# An antibody interface on a Paragonimus fatty-acid binding protein

The surface covered by the binder spans several β-strands, their connecting loops and a neighbouring helical region of a cytosolic fatty-acid binding protein from Paragonimus. The binder is an antibody Fv. All structures and binding effects described here are computed, and none is measured.

Target sequence: MSKFVGKWSLVKSENYEKLLERLGTARTARRLSAATNQDITIAMPEPDRMSIISECSLGRLERTFTLGEEFEYEDTDGVRVLALIKLEEPHKLVETQHRANTDLLIIRELRKDRMIMTVDYGEVRCVREYERQ

Starting Fv: VH: EVQLQESGPSLVKPSQTLSLTCSVTGDSINSDGWSWIRKFPGNKLEYMGYIAYWLVTKYHPSLKSRISITRDTSKNQHYLQLSSVTTEDTATYYCANRSGQYWGEGTLVTVSA VL: DIVLTQSPATLSVTPGDSVSLSCRASQSVRIFLHWYQQKSHESPRLLIKYTKLRESGIPSRFSGSGSGTDFTLSINSVETEDFGMYFCQQDASNAETFGGGTKLEIK

Folding the sequences together gives this model.
């Protein structure tokens, strides 16, 4: 149903290492993470439920949630977050994470054959681009 | 149903290394982060540290030089090692998942000559 | 480290009373304050997460409030099963900490 559903491969990444530094990730771990490719699988097992699986050689993170309802999960940086994910437009998926200093905002937008993921945390903006497999 | 079980020695001599195992059933340890917490005499709780999905570990600063938390996904277990123990490390040791939803029963470890 | 100070240390009440337990943080933890109950010879039990969100299976007589540095756990109409230790815990920083606890005991 949703055009977000499918498998996505990372093809471009800007400022990811700076984002990880702002999040407090140790130098060795953030350099390894920044050099690692990533796949994302998005599914909708029910009309109001979504699953997002992030995979790389370092590990796999799966979260299944109800759109518009807060849920907790441990993000890839080992931090527990309280998140809210909404499908604000058919092509725009907005995630807000409550974190210690300030909220982290993730906007996933569909543009042609790409999913553009913009992550804002404090003064840092990270942009990652994925293409459909 | 997720269940956690601590195992290891109940008595350890000063200067030795305390080694505990947490066995997890009902879920894969790859699906969560895993923590160690201890309770001292007098009902004081201390968060010792955790291991995340990607082997990222974080430790309480006061323990950083003595603590190691590791895991073995093939056995569905995670481990605590605490070196150079003293009588002040006598406590009940708990394993838990990162969110604190699931806890083991706890195991009392006494450090005594 | 972020120090969590719980007060009072002991609270003696009769079943049916309503009570409030205080937790104060030495610096802001925003919403990252959680409440646990621990009865004698039991493991801690998560009650409230993220200041005010009740864990599944926790009775509605338990509620949480506050933000930043000042937090409250409220128990409306204490039941005999509620007596025990109550701890707050913060995970806003890498050095996660617990408060010293409040003992809720029968008067």
């Amino acid at each position: 149903m949703s055009k977000f559903v499918g498998k996505w491969s990372l093809v471009k990444s800007e400022n990811y290492e700076k984002l990880l530094e702002r999040l407090g990730t140790a130098r060795t771990a953030r350099r390894l993470s920044a050099a690692t490719n990533q796949d994302i699988t998005i599914a909708m097992p029910e009309p109001d439920r979504m699953s997002i699986i992030s995979e790389c050689s370092l590990g796999r993170l799966e979260r299944t949630f109800t759109l518009g309802e807060e849920f907790e999960y441990e993000d890839t940086d080992g931090v527990r977050v309280l998140a809210l994910i909404k499908l604000e437009e058919p092509h725009k998926l907005v995630e807000t994470q409550h974190r210690a200093n300030t909220d982290l905002l993730i906007i996933r937008e569909l543009r042609k054959d790409r999913m553009i993921m913009t992550v804002d945390y404090g003064e840092v903006r990270c942009v990652r681009e994925y293409e459909r497999q | 149903e997720v269940q956690l079980q601590e195992s290891g020695p109940s008595l350890v001599k000063p200067s030795q290394t305390l080694s505990l195992t947490c066995s997890v059933t009902g879920d894969s340890i790859n699906s969560d982060g895993w923590s160690w917490i201890r309770k001292f005499p007098g009902n004081k709780l201390e968060y010792m540290g955790y291991i995340a999905y990607w082997l990222v570990t974080k430790y309480h600063p006061s323990l950083k030089s003595r603590i190691s938390i590791t895991r073995d996904t093939s056995k569905n277990q995670h481990y605590l090692q605490l070196s150079s123990v003293t009588t002040e490390d006598t406590a009940t040791y708990y394993c838990a998942n990162r969110s604190g939803q699931y806890w083991g029963e706890g195991t009392l470890v006494t450090v005594s000559a | 480290d972020i120090v969590l100070t719980q007060s009072p240390a002991t609270l003696s009440v009769t079943p049916g009373d309503s009570v409030s337990l205080s937790c104060r943080a030495s610096q802001s933890v925003r919403i990252f304050l959680h409440w646990y109950q621990q009865k004698s010879h039991e493991s801690p039990r998560l009650l409230i997460k993220y200041t005010k969100l009740r864990e599944s299976g926790i009775p509605s007589r338990f509620s949480g409030s506050g933000s930043g540095t000042d937090f409250t756990l409220s128990i409306n109409s204490v039941e005999t099963e509620d007596f025990g230790m109550y701890f707050c815990q913060q995970d806003a920083s890498n050095a996660e900490t617990f408060g010293g606890g409040t003992k809720l005991e029968i008067k």

Numbering is sequential along each chain, rather than by an antibody scheme. Each round makes one mutation in the reference, the best design so far. The first reference is the starting Fv, which the model cannot place reliably on the target.

## The CDR3 loops and light-chain CDR2

Round 1 makes light-chain Ala92→Tyr in CDR3, where no contacts can yet be assigned. For this binder, the mutation is predicted to hinder binding. The placement stays uncertain, so no structural reason can be given.

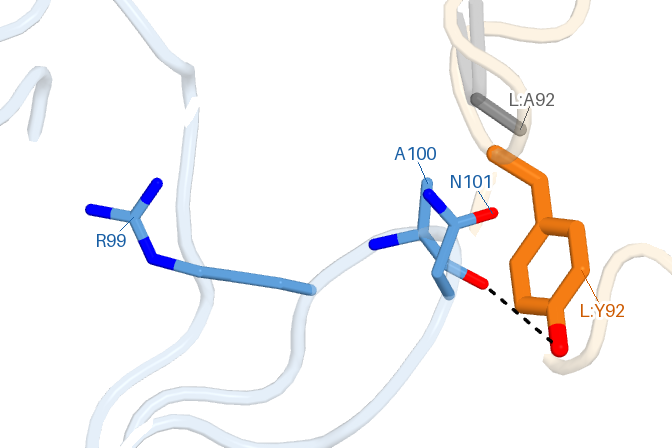
Light-chain Ala92→Tyr with target Arg99, Ala100 and Asn101, showing the old side chain in gray, the new in orange and the target in blue. Dashes in these pictures mark polar contacts in a single prediction; some don't hold up in repeat predictions, and the text doesn't count them.

Round 2 makes heavy-chain Arg98→Lys in CDR3, also without known partners. Predicted binding moves downward. The positive charge is preserved, but with the complex still ill-defined, the loss is unexplained.

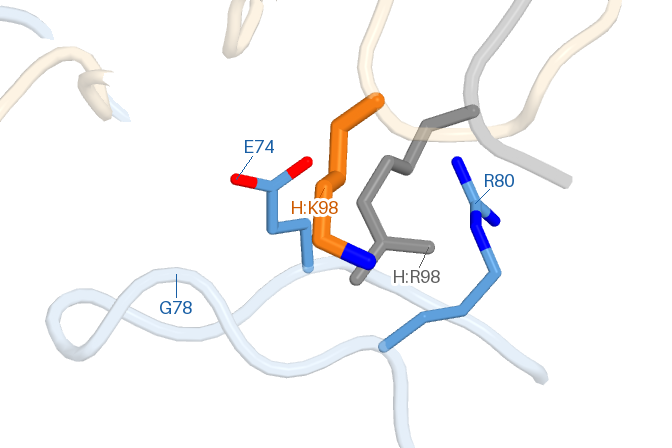
Heavy-chain Arg98→Lys with target Glu74, Gly78 and Arg80.

Round 3 makes light-chain Asp91→Phe, at another CDR3 position with no assignable contacts. According to the prediction, the binder becomes better at holding the target. A defined complex emerges, with the ring against target Arg80, plausibly because aromatic faces pair well with arginine's flat, charged group. This variant becomes the reference.

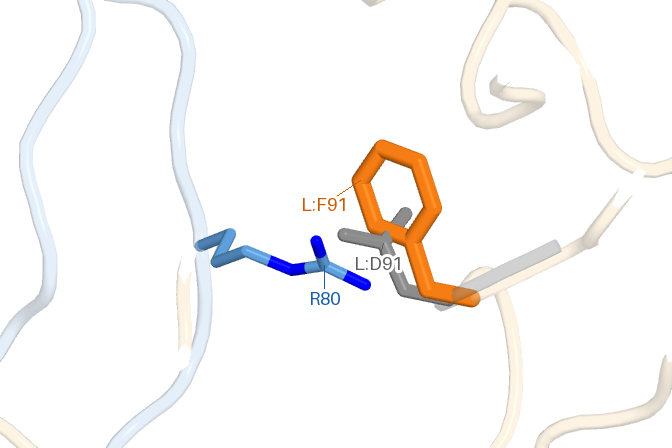
Light-chain Asp91→Phe with target Arg80.

Round 4 makes light-chain Tyr50→Asp in CDR2. The tyrosine rests against target Glu72, Val81 and Leu82 and hydrogen-bonds to the Val81 backbone. The computed effect is strongly detrimental. The binder loses its defined placement, probably because a short acid cannot cover this strand surface and is repelled by Glu72.

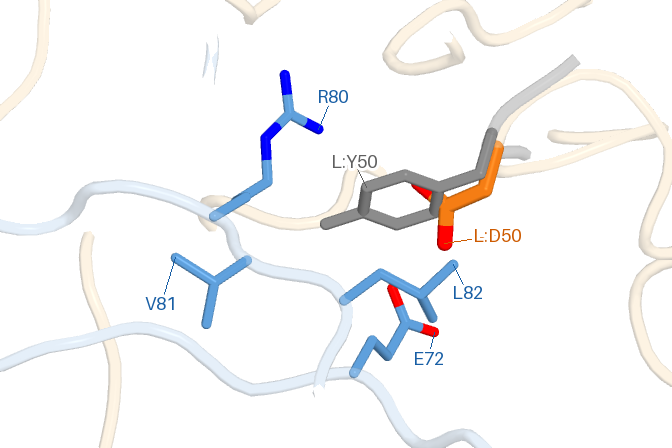
Light-chain Tyr50→Asp, laid onto the earlier design's pose, with target Glu72, Arg80, Val81 and Leu82.

## Heavy-chain CDR2 and CDR3

Round 5 makes heavy-chain Tyr53→Ile in CDR2, replacing a ring that touches target Leu61 and Thr76. Owing to this mutation, the modelled complex strengthens greatly. Isoleucine lies along target Gly59, Arg60 and Leu61, heavy-chain Asn30 forms a backbone-to-backbone hydrogen bond with Arg60, and heavy-chain Trp54 reaches target Gln38. Although hydrogen bonds to target Glu74 and Arg80 disappear elsewhere, the compact side chain appears to let the heavy chain settle against this strand. The mutation is carried forward.

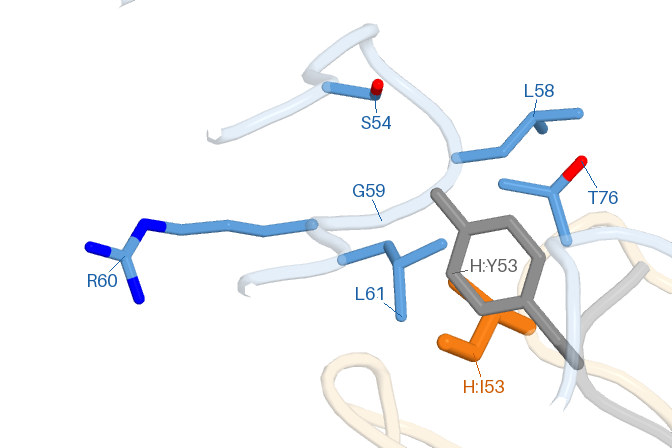
Heavy-chain Tyr53→Ile with target Gly59, Arg60, Leu61 and Thr76.

Round 6 makes heavy-chain Trp54→Phe. The tryptophan contacts target Thr36, Gln38, Cys56, Leu58 and Thr76, and its backbone bonds to that of Thr76. The mutation is predicted to hinder binding severely. Phenylalanine keeps the backbone bond and gains Gly59 but loses Thr36 and Gln38. A wholly nonpolar ring may suit this partly polar site poorly, though the contacts hardly explain so large a loss.

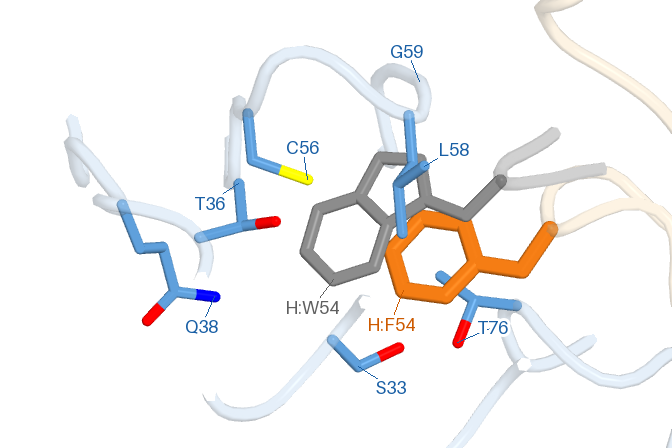
Heavy-chain Trp54→Phe with target Thr36, Gln38, Cys56, Leu58, Gly59 and Thr76.

Round 7 makes heavy-chain Ser99→Leu in CDR3, where serine only grazes target Glu74 and Arg80. The direction of predicted binding is downward. Leucine presses against both and against target Tyr73, while heavy-chain Ile53 loses target Arg60. Hydrophobic bulk may be unwelcome between charged residues.

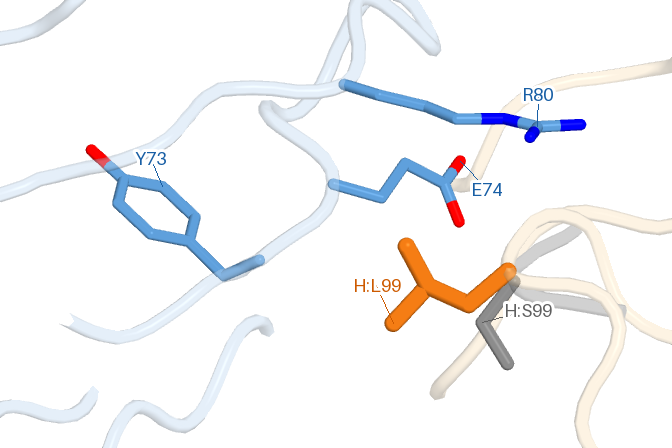
Heavy-chain Ser99→Leu with target Tyr73, Glu74 and Arg80.

Round 8 makes heavy-chain Val56→Arg in CDR2, where valine touches the target's helical Ala29 and loop residue Asp77. The prediction makes the binder much worse at holding the target. Arginine forms a salt bridge with Asp77, but heavy-chain Asn30 and Ile53 lose target Gly59, and the backbone bond to target Arg60 breaks. The long side chain probably displaces its neighbours.

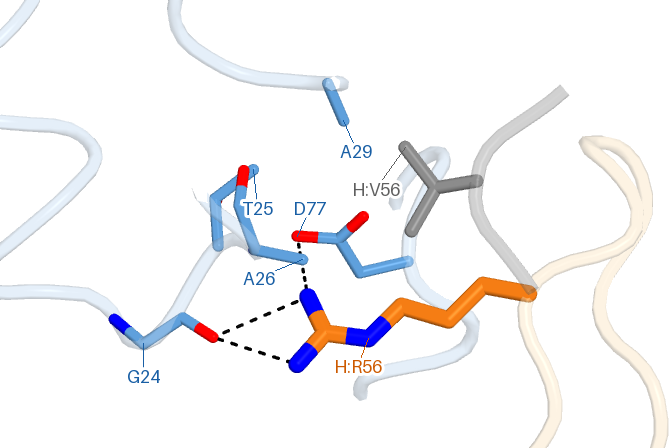
Heavy-chain Val56→Arg with target Ala29 and Asp77.

Round 9 makes heavy-chain Tyr50→Asn in CDR2. This tyrosine hydrogen-bonds to the backbone of target Asp77 and leans on Gly78. The effect on computed binding is very unfavorable. Asparagine makes no lasting target contact, presumably because it is too short to reach the loop.

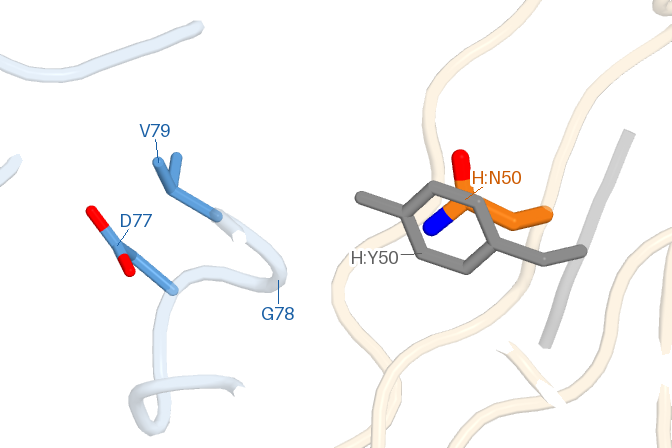
Heavy-chain Tyr50→Asn with target Asp77 and Gly78.

Round 10 makes heavy-chain Ala52→Tyr, enlarging a residue that sits against target Asp77. With this mutation, the modelled complex weakens sharply. Tyrosine spreads from target Glu74 to Gly78 and bonds to the Glu74 backbone. However, heavy-chain Ile53 loses target Gly59 and Arg60, and heavy-chain Trp54 loses its backbone bond to target Thr76, suggesting that the ring wedges CDR2 out of position.

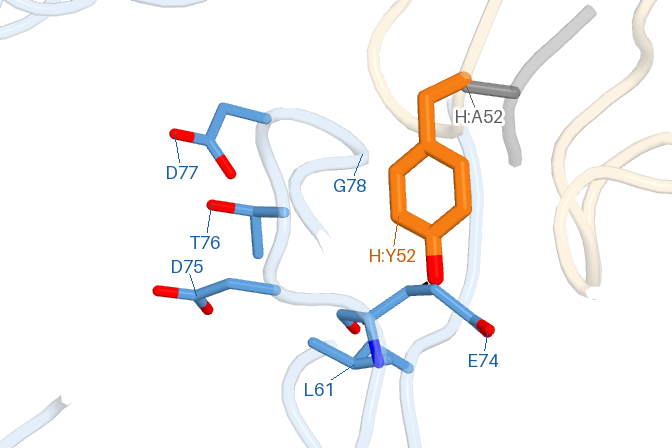
Heavy-chain Ala52→Tyr with target Glu74, Asp75, Thr76, Asp77 and Gly78.

Round 11 makes heavy-chain Trp54→His, returning to the residue that spans target Thr36, Gln38, Cys56, Leu58 and Thr76. For this binder, the mutation is predicted to be roughly binding-neutral. Histidine loses Thr36 and Gln38, as phenylalanine does, and keeps the Thr76 backbone bond, but it also hydrogen-bonds to target Ser33. Polarity may compensate for the smaller ring. The reference retains tryptophan.

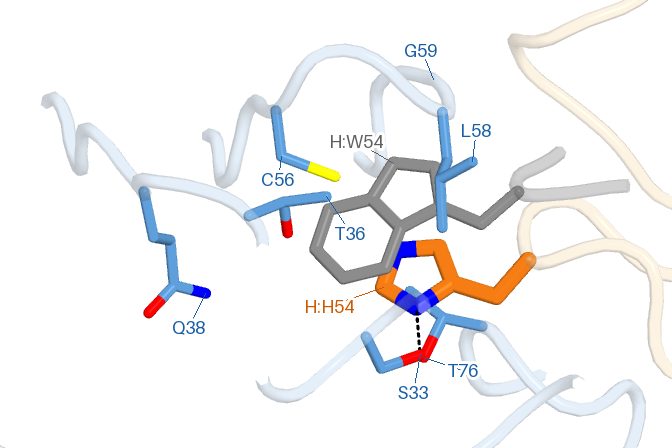
Heavy-chain Trp54→His with target Ser33, Thr36, Gln38, Cys56, Leu58 and Thr76.

Round 12 makes heavy-chain Val56→Asn, again replacing the valine beside target Ala29 and Asp77. Predicted binding moves upward. Asparagine touches target Thr25 and Asp77 and hydrogen-bonds to the backbones of Ala26 and Asp77. Heavy-chain Trp54 gains target Ser54, Glu55 and a hydrogen bond to the Gly59 backbone. A short amide apparently links two target loops without arginine's crowding. This design becomes the reference.

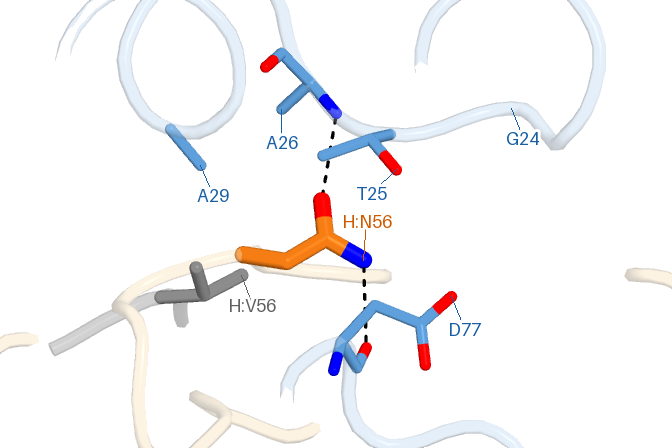
Heavy-chain Val56→Asn with target Thr25, Ala26, Ala29 and Asp77.

Round 13 makes heavy-chain Tyr50→Arg, removing the ring that contacts target Gly78 and bonds to the Asp77 backbone. According to the prediction, the binder holds the target far less well. Arginine pairs with target Glu74 and bonds to the Gly78 backbone, a partner that heavy-chain Arg98 loses. It also lies near the positive target Arg80. Repulsion may contribute, but the asparagine result suggests that tyrosine's particular fit matters too.

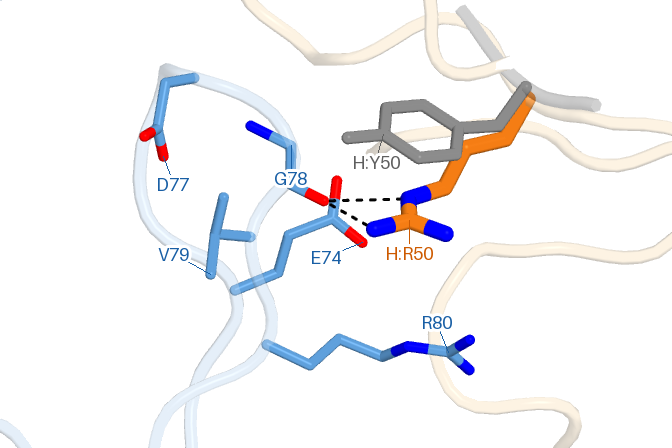
Heavy-chain Tyr50→Arg with target Glu74, Asp77, Gly78 and Arg80.

Round 14 makes heavy-chain Trp54→Asn. Tryptophan now touches target Gln38, Ser54 to Cys56, Leu58, Gly59 and Thr76, bonding to the backbones of Gly59 and Thr76. The computed effect is about neutral. Asparagine contacts only Thr76 and Asp77, yet the Thr76 backbone bond survives and heavy-chain Ile53 adds another. Bulk therefore seems dispensable if the residue has a polar group, which phenylalanine lacks. The reference is unchanged.

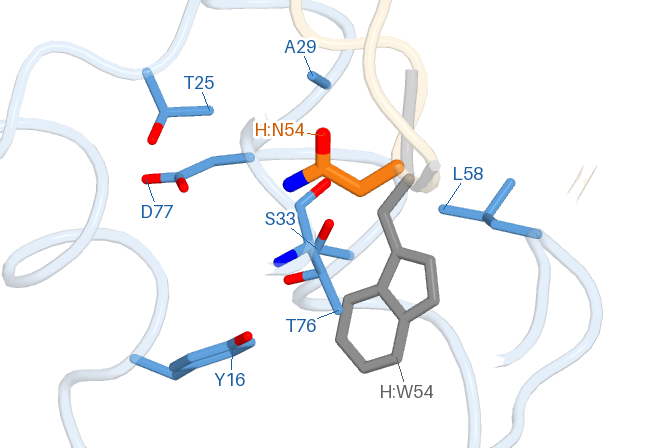
Heavy-chain Trp54→Asn with target Leu58, Thr76 and Asp77.

## The light-chain side

Round 15 makes light-chain Tyr50→Glu. Here tyrosine covers target Glu72, Arg80, Val81 and Leu82 and bonds to the Val81 backbone. Owing to the mutation, the predicted complex weakens. Glutamate touches only the like-charged Glu72, and the salt bridge between light-chain Glu96 and target Arg80 is lost. As with aspartate, lost coverage and repulsion are the likely causes.

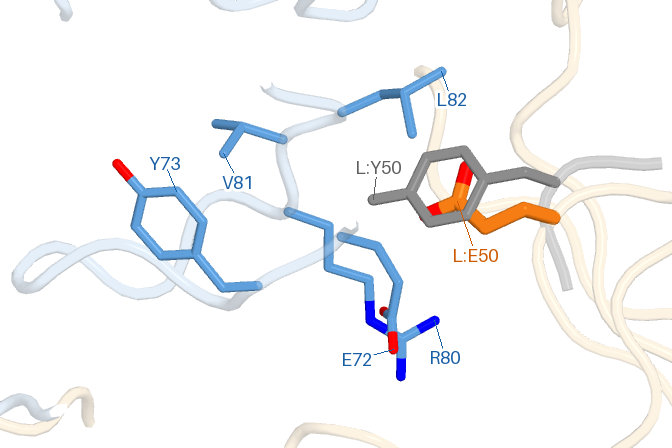
Light-chain Tyr50→Glu with target Glu72, Arg80, Val81 and Leu82.

Round 16 makes light-chain Gln89→Lys in CDR3, at a residue that just brushes target Arg80. The mutation is expected to hinder binding. Lysine finds no steady target partner, and light-chain Glu96 again loses Arg80, perhaps because the added positive charge competes for the glutamate.

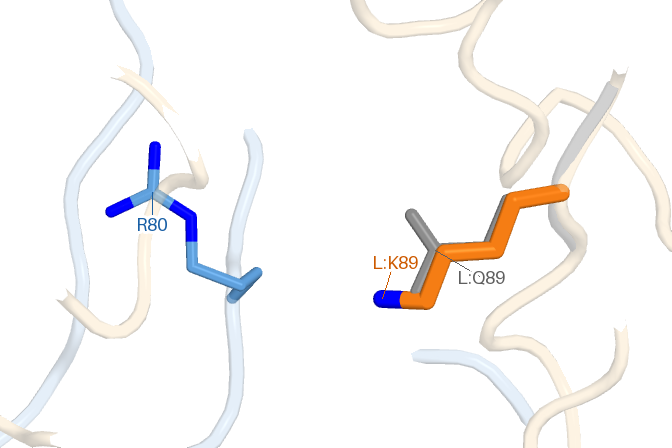
Light-chain Gln89→Lys with target Arg80.

Round 17 makes light-chain Phe32→Leu in CDR1, where the ring lies against target His98, Arg99 and Ala100. Predicted binding shows no clear movement. Leucine retains only Ala100, and target Arg80 exchanges its salt bridge with light-chain Glu96 for a hydrogen bond with light-chain Gln89. The ring's extra contacts seem to contribute little, and the reference stands.

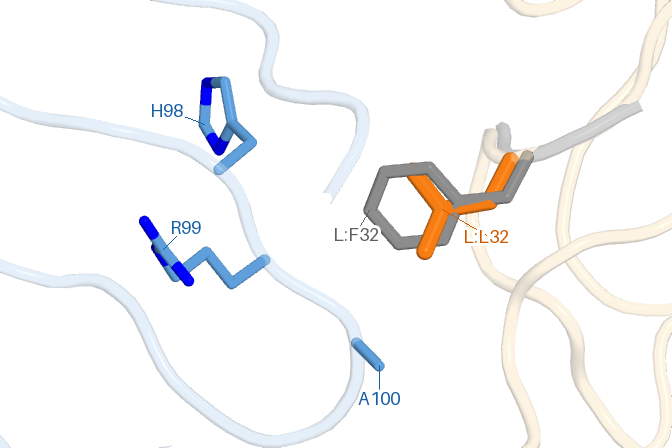
Light-chain Phe32→Leu with target His98, Arg99 and Ala100.

## The assembled interface

The best design is the round 12 variant, carrying light-chain Asp91→Phe, heavy-chain Tyr53→Ile and heavy-chain Val56→Asn. It is predicted to bind far better than the starting Fv, with a confidently modelled interface.

Final Fv: VH: EVQLQESGPSLVKPSQTLSLTCSVTGDSINSDGWSWIRKFPGNKLEYMGYIAIWLNTKYHPSLKSRISITRDTSKNQHYLQLSSVTTEDTATYYCANRSGQYWGEGTLVTVSA VL: DIVLTQSPATLSVTPGDSVSLSCRASQSVRIFLHWYQQKSHESPRLLIKYTKLRESGIPSRFSGSGSGTDFTLSINSVETEDFGMYFCQQFASNAETFGGGTKLEIK

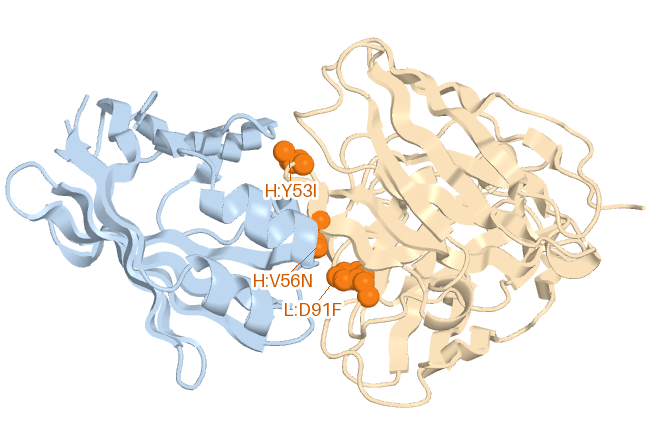
The whole final complex, with the target in pale blue, the binder in pale orange and the side chains that differ from the start as orange spheres.

The predictions favor a heavy-chain CDR2 fitted closely to the backbones of target Gly59 to Leu61 and Thr76 to Gly78. This means tyrosine at heavy-chain position 50, a small residue at 52, a compact hydrophobe at 53 and a short amide at 56. Position 54 accepts tryptophan, histidine or asparagine, all able to hydrogen-bond through their side chains.

On the light chain, they favor phenylalanine at 91 against target Arg80, which also pairs with light-chain Glu96, and tyrosine at 50 across target Glu72, Val81 and Leu82. Light-chain position 32 tolerates either phenylalanine or leucine.

They disfavor acids at light-chain 50, lysine at light-chain 89, phenylalanine at heavy-chain 54, arginine at heavy-chain 50 or 56, and added bulk at heavy-chain 52 or 99. On this surface, a new salt bridge or a broader contact is not predicted to repay disturbing the fit of neighbouring residues.